# Fitting a minibinder to a Rosistilla helix-turn-helix protein

How does a small protein cover a patch of exposed hydrophobic side chains when that patch is ringed with charges, most of them negative? Nonpolar groups favor burial, while charged groups resist losing their water unless they find a partner. This is the problem posed by a site on our target, a helix-turn-helix domain protein from Rosistilla. Every structure and outcome here reflects a computer model's view of the interface, with nothing measured in a laboratory.

Target sequence: MAVDTTVSRYRAALLQEAELEKRLIDARTERQICEKMLALRGGRGDDKSANRVHAEEVITKHADRLEPSDWEMLDSEFCTTGEAARYTGLSATSIKRYCDRGDFATKRSSMKRRLISTVSLVEFMINGKTEETS

Starting binder sequence: QSEKEVKRAWNIAQVILKYLAKRASDNKELQEILKKMKKLAEENPYDIEVIKKIISVAIIILSALKKSQEDKGSFLIEVFEKLFEKLKKKLQ

Predicted structure:
């Protein structure tokens, strides 16, 4: 009774420990692979755009005010005027007017469509929440 | 080191975990990792080493999601990498 029960519990504990160690090793291995992949991209494309630097600043400064919809907008670096209108609640005409005034960072796609910096939109919405001007 | 920086990094980590849980909803292995990170955060609030681990895991998960779903996460991966380096220096 006593010795066999204690040995059985000891053996079960060893098996459980081995299983947890295996899962930890798997996760660490995946992390290391991803770190190498990220380092290769960072080293190869050390040309960071100003827009990416701006995004890092906005996220660092305002992360506690970003909602899930803001993060979804930031999933892509640029969006269309339609996507911007849906995100902000403004009309497409208003979005175009803001772009023309320089309120948002923009570029043209290869199809010559206007693309709007998502971090510019998120920052605009954050600033609108803290202060409103006409 | 400063309490303000640790609190900001903590809030960033929590928002990132919520975003990733939604983004990885169809991946059981990633969901298990995220669940473990959420429990670790709940048990160790404002712990600098936990914050660093969450950000590292976030980079891994976004990279894995990009591999399976093209380029949708590449912008955020680059932003998080820079953010992680800055937080790591500040949270020594």
């Amino acid at each position: 009774m006593a010795v066999d029960t204690t040995v059985s519990r000891y053996r079960a504990a060893l098996l459980q420990e081995a299983e947890l160690e295996k899962r930890l090793i798997d996760a660490r291995t995946e992390r290391q692979i991803c770190e190498k992949m990220l380092a290769l991209r960072g080293g190869r494309g050390d040309d960071k755009s100003a827009n990416r630097v701006h995004a890092e600043e906005v996220i660092t400064k305002h992360a506690d005010r970003l909602e899930p919809s803001d993060w979804e907008m930031l999933d892509s670096e640029f969006c269309t005027t339609g996507e911007a209108a849906r995100y902000t609640g403004l009309s497409a005409t208003s979005i175009k007017r803001y772009c023309d005034r320089g309120d948002f960072a923009t570029k043209r796609s290869s199809m010559k469509r206007r693309l709007i910096s998502t971090v510019s939109l998120v920052e605009f919405m954050i600033n609108g929440k803290t202060e409103e001007t006409s | 080191q400063s309490e303000k920086e640790v609190k900001r990094a903590w809030n960033i980590a929590q928002v990132i975990l919520k975003y990733l849980a939604k983004r990885a909803s169809d991946n059981k292995e990633l969901q298990e990792i995220l669940k473990k990170m959420k429990k670790l955060a709940e048990e160790n609030p404002y712990d600098i080493e936990v914050i660093k681990k969450i950000i590292s895991v976030a980079i891994i998960i976004l990279s894995a999601l990009k591999k399976s779903q093209e380029d949708k996460g590449s912008f955020l991966i680059e932003v998080f990498e820079k953010l992680f380096e800055k937080l790591k220096k500040k949270l020594q």

The 92-residue binder meets the target with helices 1 and 4. Its Val15, Tyr19, Leu76 and Phe80 gather around target Trp71, while its Phe75 and Val79 cover the surface near target Ala55. At the rim, binder Arg23, Glu78 and Lys86 form salt bridges with target Asp75, Arg52 and Glu56, respectively.

All substitutions are in the binder. Each variant is built from, and compared with, the best design so far, called the parent.

## The binder's body and the edge near target Glu56

The I16M, I60D variant should bind the target more tightly than the parent. Binder position 16 has no lasting contact as either residue, and Asp60 loses the faint touch that Ile60 makes with target Cys34. The binder repositions, bringing its Phe80 against target Ile59 and its Val79 against target Arg52, so the benefit may be indirect. Both substitutions are carried forward.

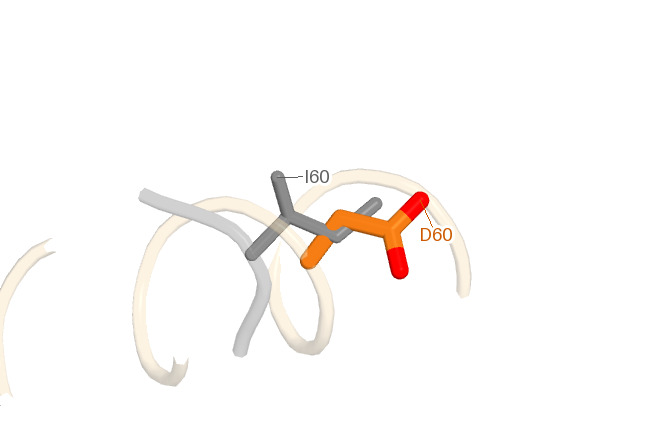
I60D, with the old binder laid onto the new pose, the old side chain gray and the new one orange; target residues, blue in close-ups, are too distant to be drawn here. Here and below, any dashes link polar atoms that lie close in one sampled model; only those that persist from model to model count as bonds in the text.

Against the target, the K18N, K86A variant is predicted to perform worse than the parent. Binder Lys18 has no regular partner, whereas Lys86 pairs with target Glu56, which alanine cannot do. That lost attraction is a plausible cause, though the variant cannot be placed reliably enough to check. The parent stays.

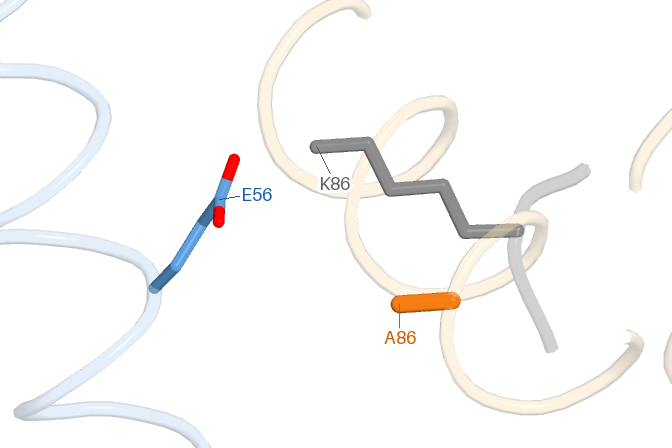
K86A beside target Glu56.

Combining I33T and L83V is likely beneficial for binding, relative to the parent. Binder position 33 stays out of the interface. On helix 4, Leu83 rests against target Ile59, while the shorter Val83 meets target Glu56, and the binder resettles with its Val79 on target Ile59. A smaller side chain may let the helix sit more snugly, but neither substitution is tested alone. Both enter the parent.

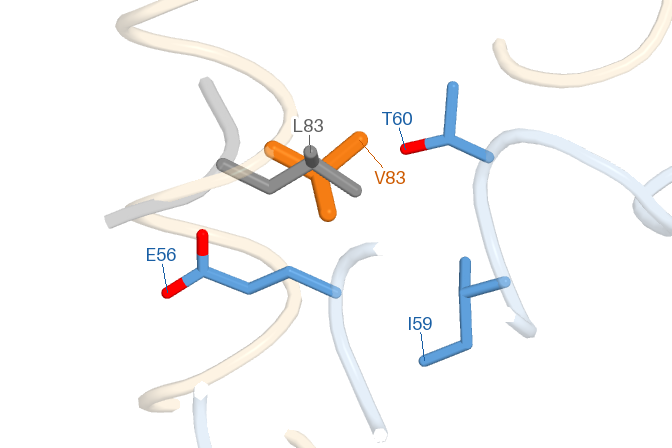
L83V with target Glu56, Ile59 and Thr60.

## The start of helix 4 and the charged rim

The F75E, V79Y variant should bind far less tightly than the parent. Binder Phe75 lies across target Arg52, Ala55, Ser76 and Glu77, and binder Val79 fits against target Ala55, Glu56 and Ile59. No dependable arrangement emerges for the variant. Glutamate may be repelled by target Glu77, and tyrosine may be too large for valine's space.

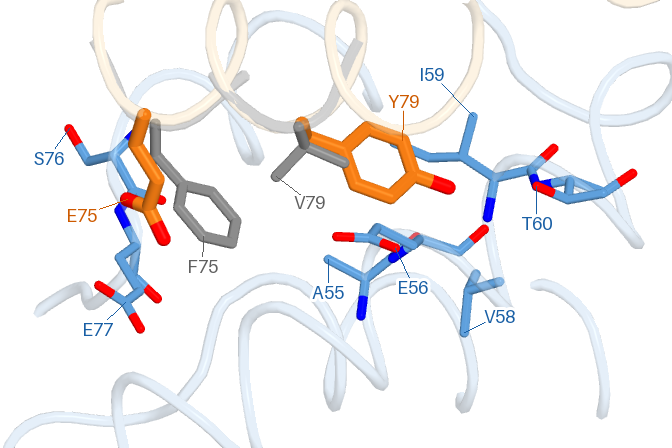
F75E and V79Y laid onto the parent's pose, near target Ala55, Glu56, Ile59, Ser76 and Glu77.

The R23M, F75Y, L76G variant is expected to perform much worse than the parent. Methionine cannot keep binder Arg23's salt bridge to target Asp75, and glycine removes the side chain with which binder Leu76 covers target Trp71 and Leu74. Glycine also tends to loosen helices. With the variant's placement uncertain, the effect of tyrosine's added hydroxyl cannot be separated from these losses.

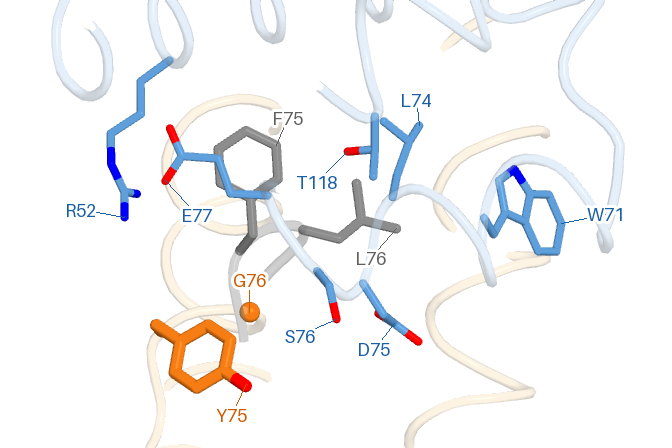
F75Y and L76G overlaid on the parent's pose, with target residues including Arg52, Trp71, Leu74 and Asp75.

Together, R8N and R23E are likely to be strongly detrimental to binding. Binder Arg8 only grazes target Thr60 in this parent, but binder Arg23 pairs with target Asp75. Glutamate would turn that attraction into repulsion, which seems the likelier explanation, although the model offers no trustworthy complex to inspect.

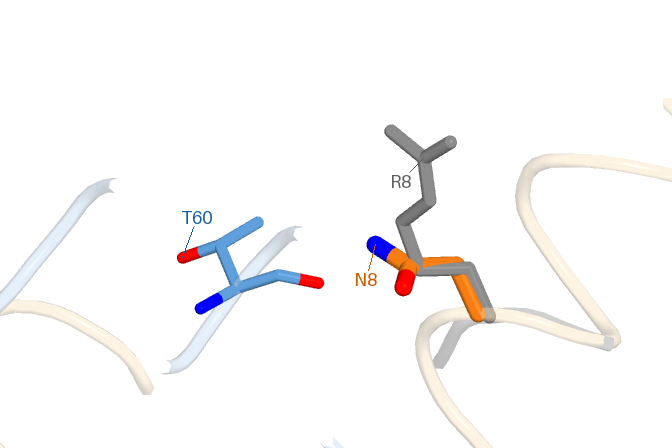
R8N laid onto the parent's pose beside target Thr60.

The R8K, V83A, K86V variant should hold the target much more weakly than the parent does. Binder Val83 and Lys86 both engage target Glu56, by packing and by charge, and binder Arg8 brushes target Thr60. None of the replacements keeps a consistent contact. The binder also moves, separating its Asn11 from target Asp64, so shortening these side chains together may release one flank of the interface.

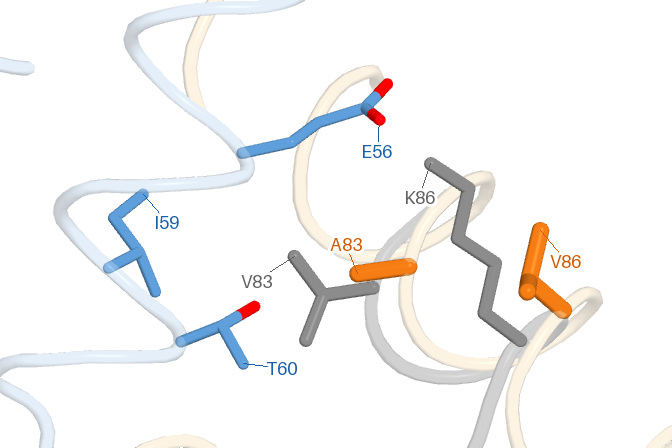
V83A and K86V with target Glu56, Ile59 and Thr60.

Against the target, the K22H, L76E variant is predicted to fare far worse than the parent. Histidine, mostly uncharged at neutral pH, is a poor stand-in for binder Lys22 in its salt bridge with target Glu72. Glutamate would put a charge where binder Leu76 meets target Trp71 and Leu74. Either could matter, and the variant's position on the target is unresolved.

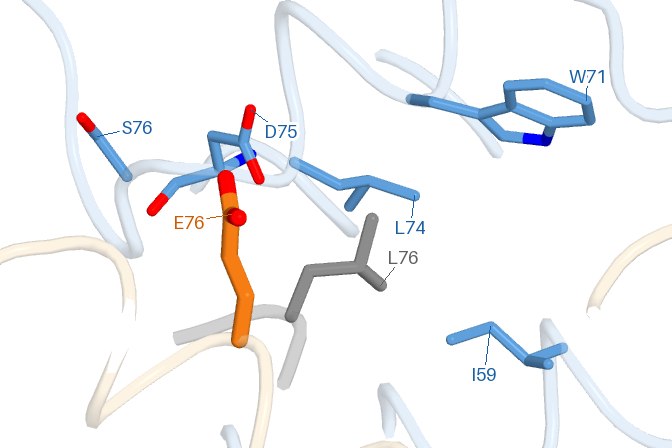
L76E superposed on the parent's pose, among target Ile59, Trp71, Leu74, Asp75 and Ser76.

Pairing N11R with F75R is likely very harmful to binding. In the parent, binder Asn11 leans on target Asp64, and binder Phe75 spreads its ring between target Arg52 and Glu77. Arginines might seem suited to an acidic site, yet no convincing complex results. One reading is that charge cannot replace the ring's packing, especially beside a target arginine.

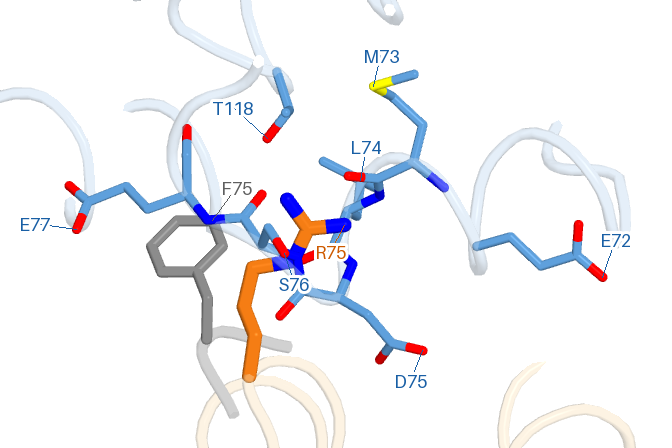
F75R laid onto the parent's pose, near target Glu72, Leu74, Asp75, Glu77 and Thr118.

## The surface around target Ala55, Ile59 and Leu74

The R8L, L76W variant should bind far less tightly than the parent. Binder Leu8 meets target Ala63 in place of arginine's slight contact with target Thr60. Binder Trp76 reaches target Ala55, Ile59 and Val119 and hydrogen bonds to the backbone of target Leu74, but gives up leucine's contact with target Trp71. As the binder shifts, its Tyr19 leaves that ring too. A bulky residue may thus gain contacts of its own while displacing its neighbors.

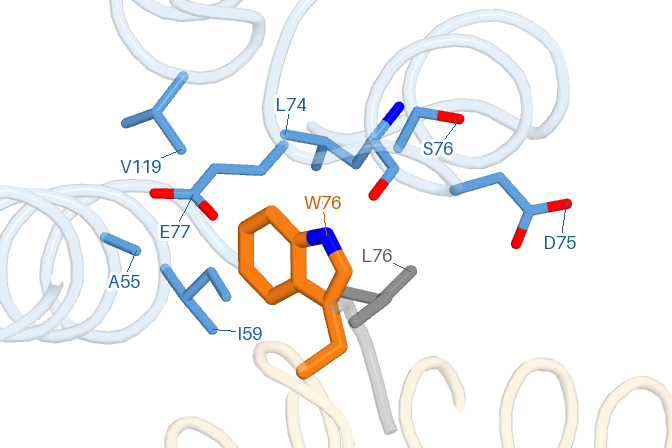
L76W with target residues including Ala55, Ile59, Leu74 and Val119.

The V79A, K86R variant is computed to perform much worse than the parent. Binder Arg86 keeps the salt bridge to target Glu56 and adds a hydrogen bond to target Thr60. Binder Ala79, however, scarcely reaches target Ala55, Glu56 and Ile59, which valine covers. The contacts suggest that the gap at position 79 outweighs anything arginine adds.

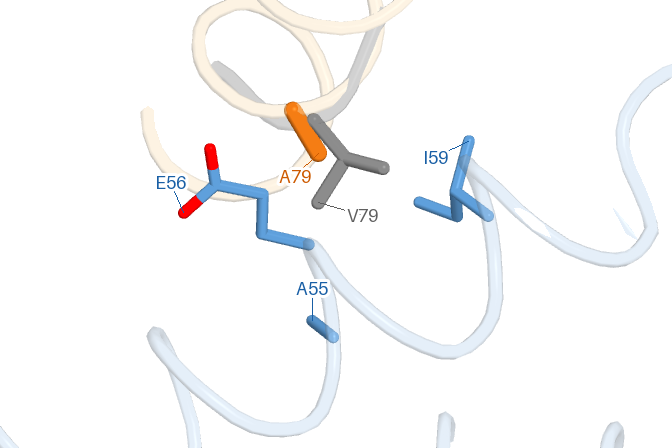
V79A with the old binder laid onto the new pose, facing target Ala55, Glu56 and Ile59.

Relative to the parent, K22I with F75M is likely a large setback for binding. Binder Ile22 trades the salt bridge with target Glu72 for a glancing touch on target Trp71. Binder Met75 still meets target Arg52 and Glu77 but loses target Ala55 and Ser76, along with a backbone hydrogen bond to target Asp75. A flexible chain may fill this spot less well than a flat ring, though the lost charge could also contribute.

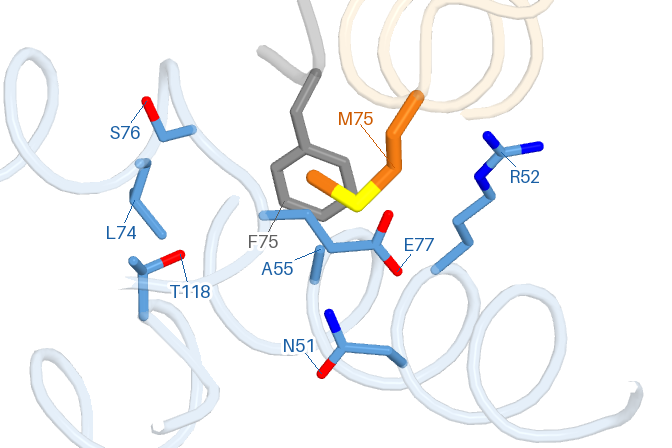
F75M with target residues including Arg52, Ala55, Ser76 and Glu77.

The R23T, L76D variant should bind much more weakly than the parent. Threonine removes binder Arg23's charge pairing with target Asp75, while aspartate replaces the leucine lying on target Trp71 and Leu74. The model cannot settle on a placement, but burying a carboxylate near target Asp75 would presumably be costly.

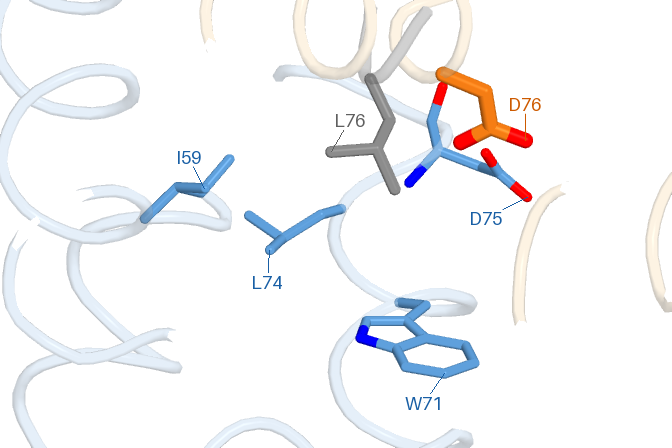
L76D overlaid on the parent's pose, with target Ile59, Trp71, Leu74 and Asp75.

Against the target, the I12F, V79K variant is expected to do far worse than the parent. Binder Ile12 sits against target Thr60 and Ala63, where phenylalanine may be crowded. Lysine would bring a charge into binder Val79's contact with target Ala55 and Ile59, and nearby target Glu56 may not compensate. Both ideas rest on the parent's structure, since the variant's is unreliable.

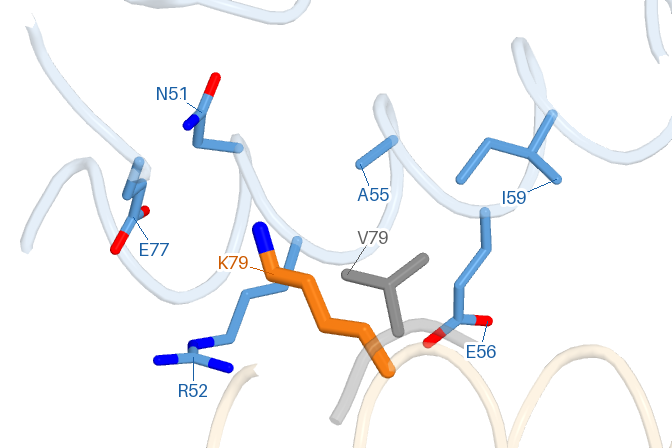
V79K laid onto the parent's pose, near target Arg52, Ala55, Glu56 and Ile59.

The combination of V15S, D60I and V79L is likely beneficial for binding. Binder Val15 touches target Ala63 and Trp71, whereas Ser15 hydrogen bonds to target Trp71 and the backbone of target Leu66. Binder Leu79 keeps valine's partners and extends to target Leu74. Position 60 returns to isoleucine, outside the interface.

The binder also shifts, giving its Arg8 a salt bridge to target Asp64, although its Phe75 loses the backbone hydrogen bond to target Asp75. Fuller packing and satisfied polar groups may both help. All three substitutions are carried forward.

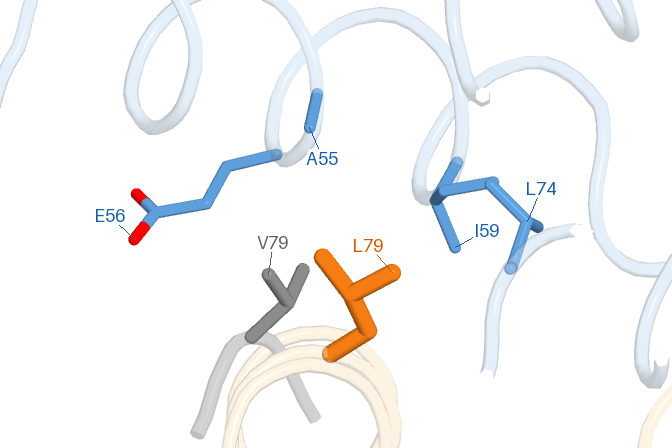
V79L with target Ala55, Glu56, Ile59 and Leu74.

## The flank along target Thr60 and Asp64

The A41L, K86R variant should bind more tightly than the parent. Binder position 41 has no persistent target contact, and Arg86 rests on target Thr60 just as Lys86 now does. Binder Lys22 regains a salt bridge to target Glu72, but the contacts at the substituted positions do not explain the gain. Both substitutions are kept, and the result supports V79A as the liability in the earlier variant containing K86R.

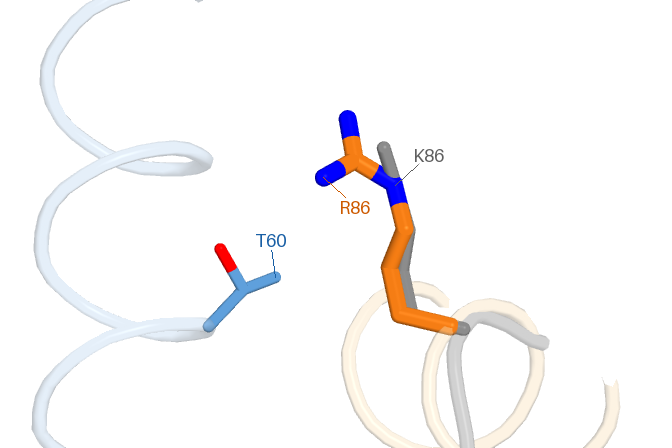
K86R beside target Thr60, with the old binder laid onto the new pose.

The A13S, K82T, E85K variant is predicted to perform far worse than the parent. Binder positions 13 and 85 lack regular contacts before and after, and Thr82 touches target Glu56 as Lys82 does. The binder moves, however. Its Arg86 gains a salt bridge to target Glu56, while its Arg8 loses both target Asp64 and a hydrogen bond to the backbone of target Thr60. That distant loss may account for the decline.

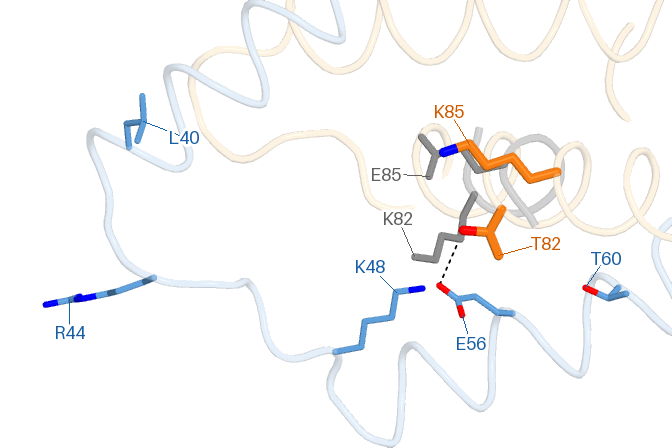
K82T and E85K with target Leu40, Arg44, Lys48, Glu56 and Thr60.

Taken together, I12A, K22R and S74N are likely detrimental to binding. Binder Ala12 still meets target Ala63 and Asp64, and Asn74 skims target Asp75 where serine has no partner. Binder Arg22 stays against target Pro68 but lacks lysine's salt bridge to target Glu72. In the altered pose, binder Lys66 parts from target Asp75 and binder Arg8 loses its hydrogen bond to target Thr60, so several modest losses may add up.

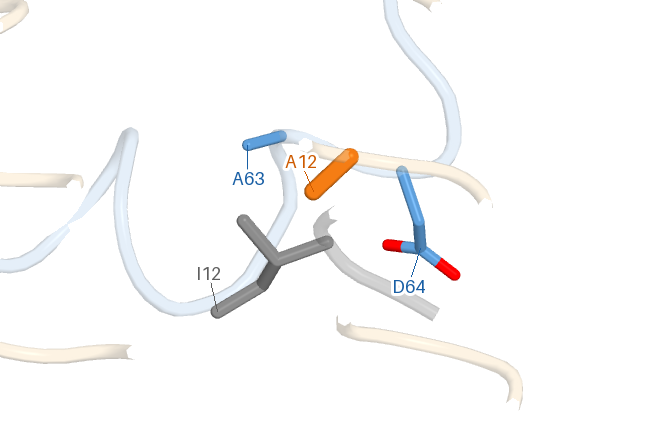
I12A with target Ala63 and Asp64.

## The interface as a whole

The best design overall is the one produced by A41L and K86R, and it is predicted to bind far better than the start, with a confidently modelled interface. It carries V15S, I16M, I33T, A41L, V79L, L83V and K86R, with position 60 back at its original isoleucine.

Final binder sequence: QSEKEVKRAWNIAQSMLKYLAKRASDNKELQETLKKMKKLLEENPYDIEVIKKIISVAIIILSALKKSQEDKGSFLIELFEKVFERLKKKLQ

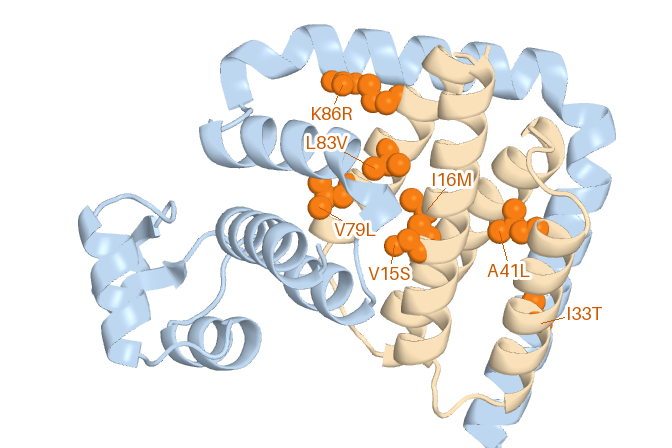
The final complex, with the target pale blue, the binder pale orange and side chains that differ from the start shown as orange spheres.

The predictions favor a closely fitted hydrophobic face on binder helix 4. It offers Phe75 to the surface between target Arg52 and Glu77, Leu76 and Phe80 to target Trp71, Leu79 to target Ala55, Ile59 and Leu74, and a compact Val83 to target Ile59, Thr60 and Ala63. On helix 1, binder Ile12 and Tyr19 extend the packing, while the small, polar Ser15 hydrogen bonds to target Trp71 and nearby backbone.

Around this center, they favor complementary charges: binder Arg8 for target Asp64, binder Lys22 for target Glu72, binder Arg23 and Lys66 for target Asp75, and binder Glu78 for target Arg52. A long basic residue suits binder position 86, even without a salt bridge.

Because substitutions always come in groups here, each positional preference is an inference. With that caution, the predictions argue against charges at binder positions 75, 76 and 79, against very small residues or large aromatics at 76 and 79, and against stripping the positive charges from helix 1 where it faces the target's acidic rim.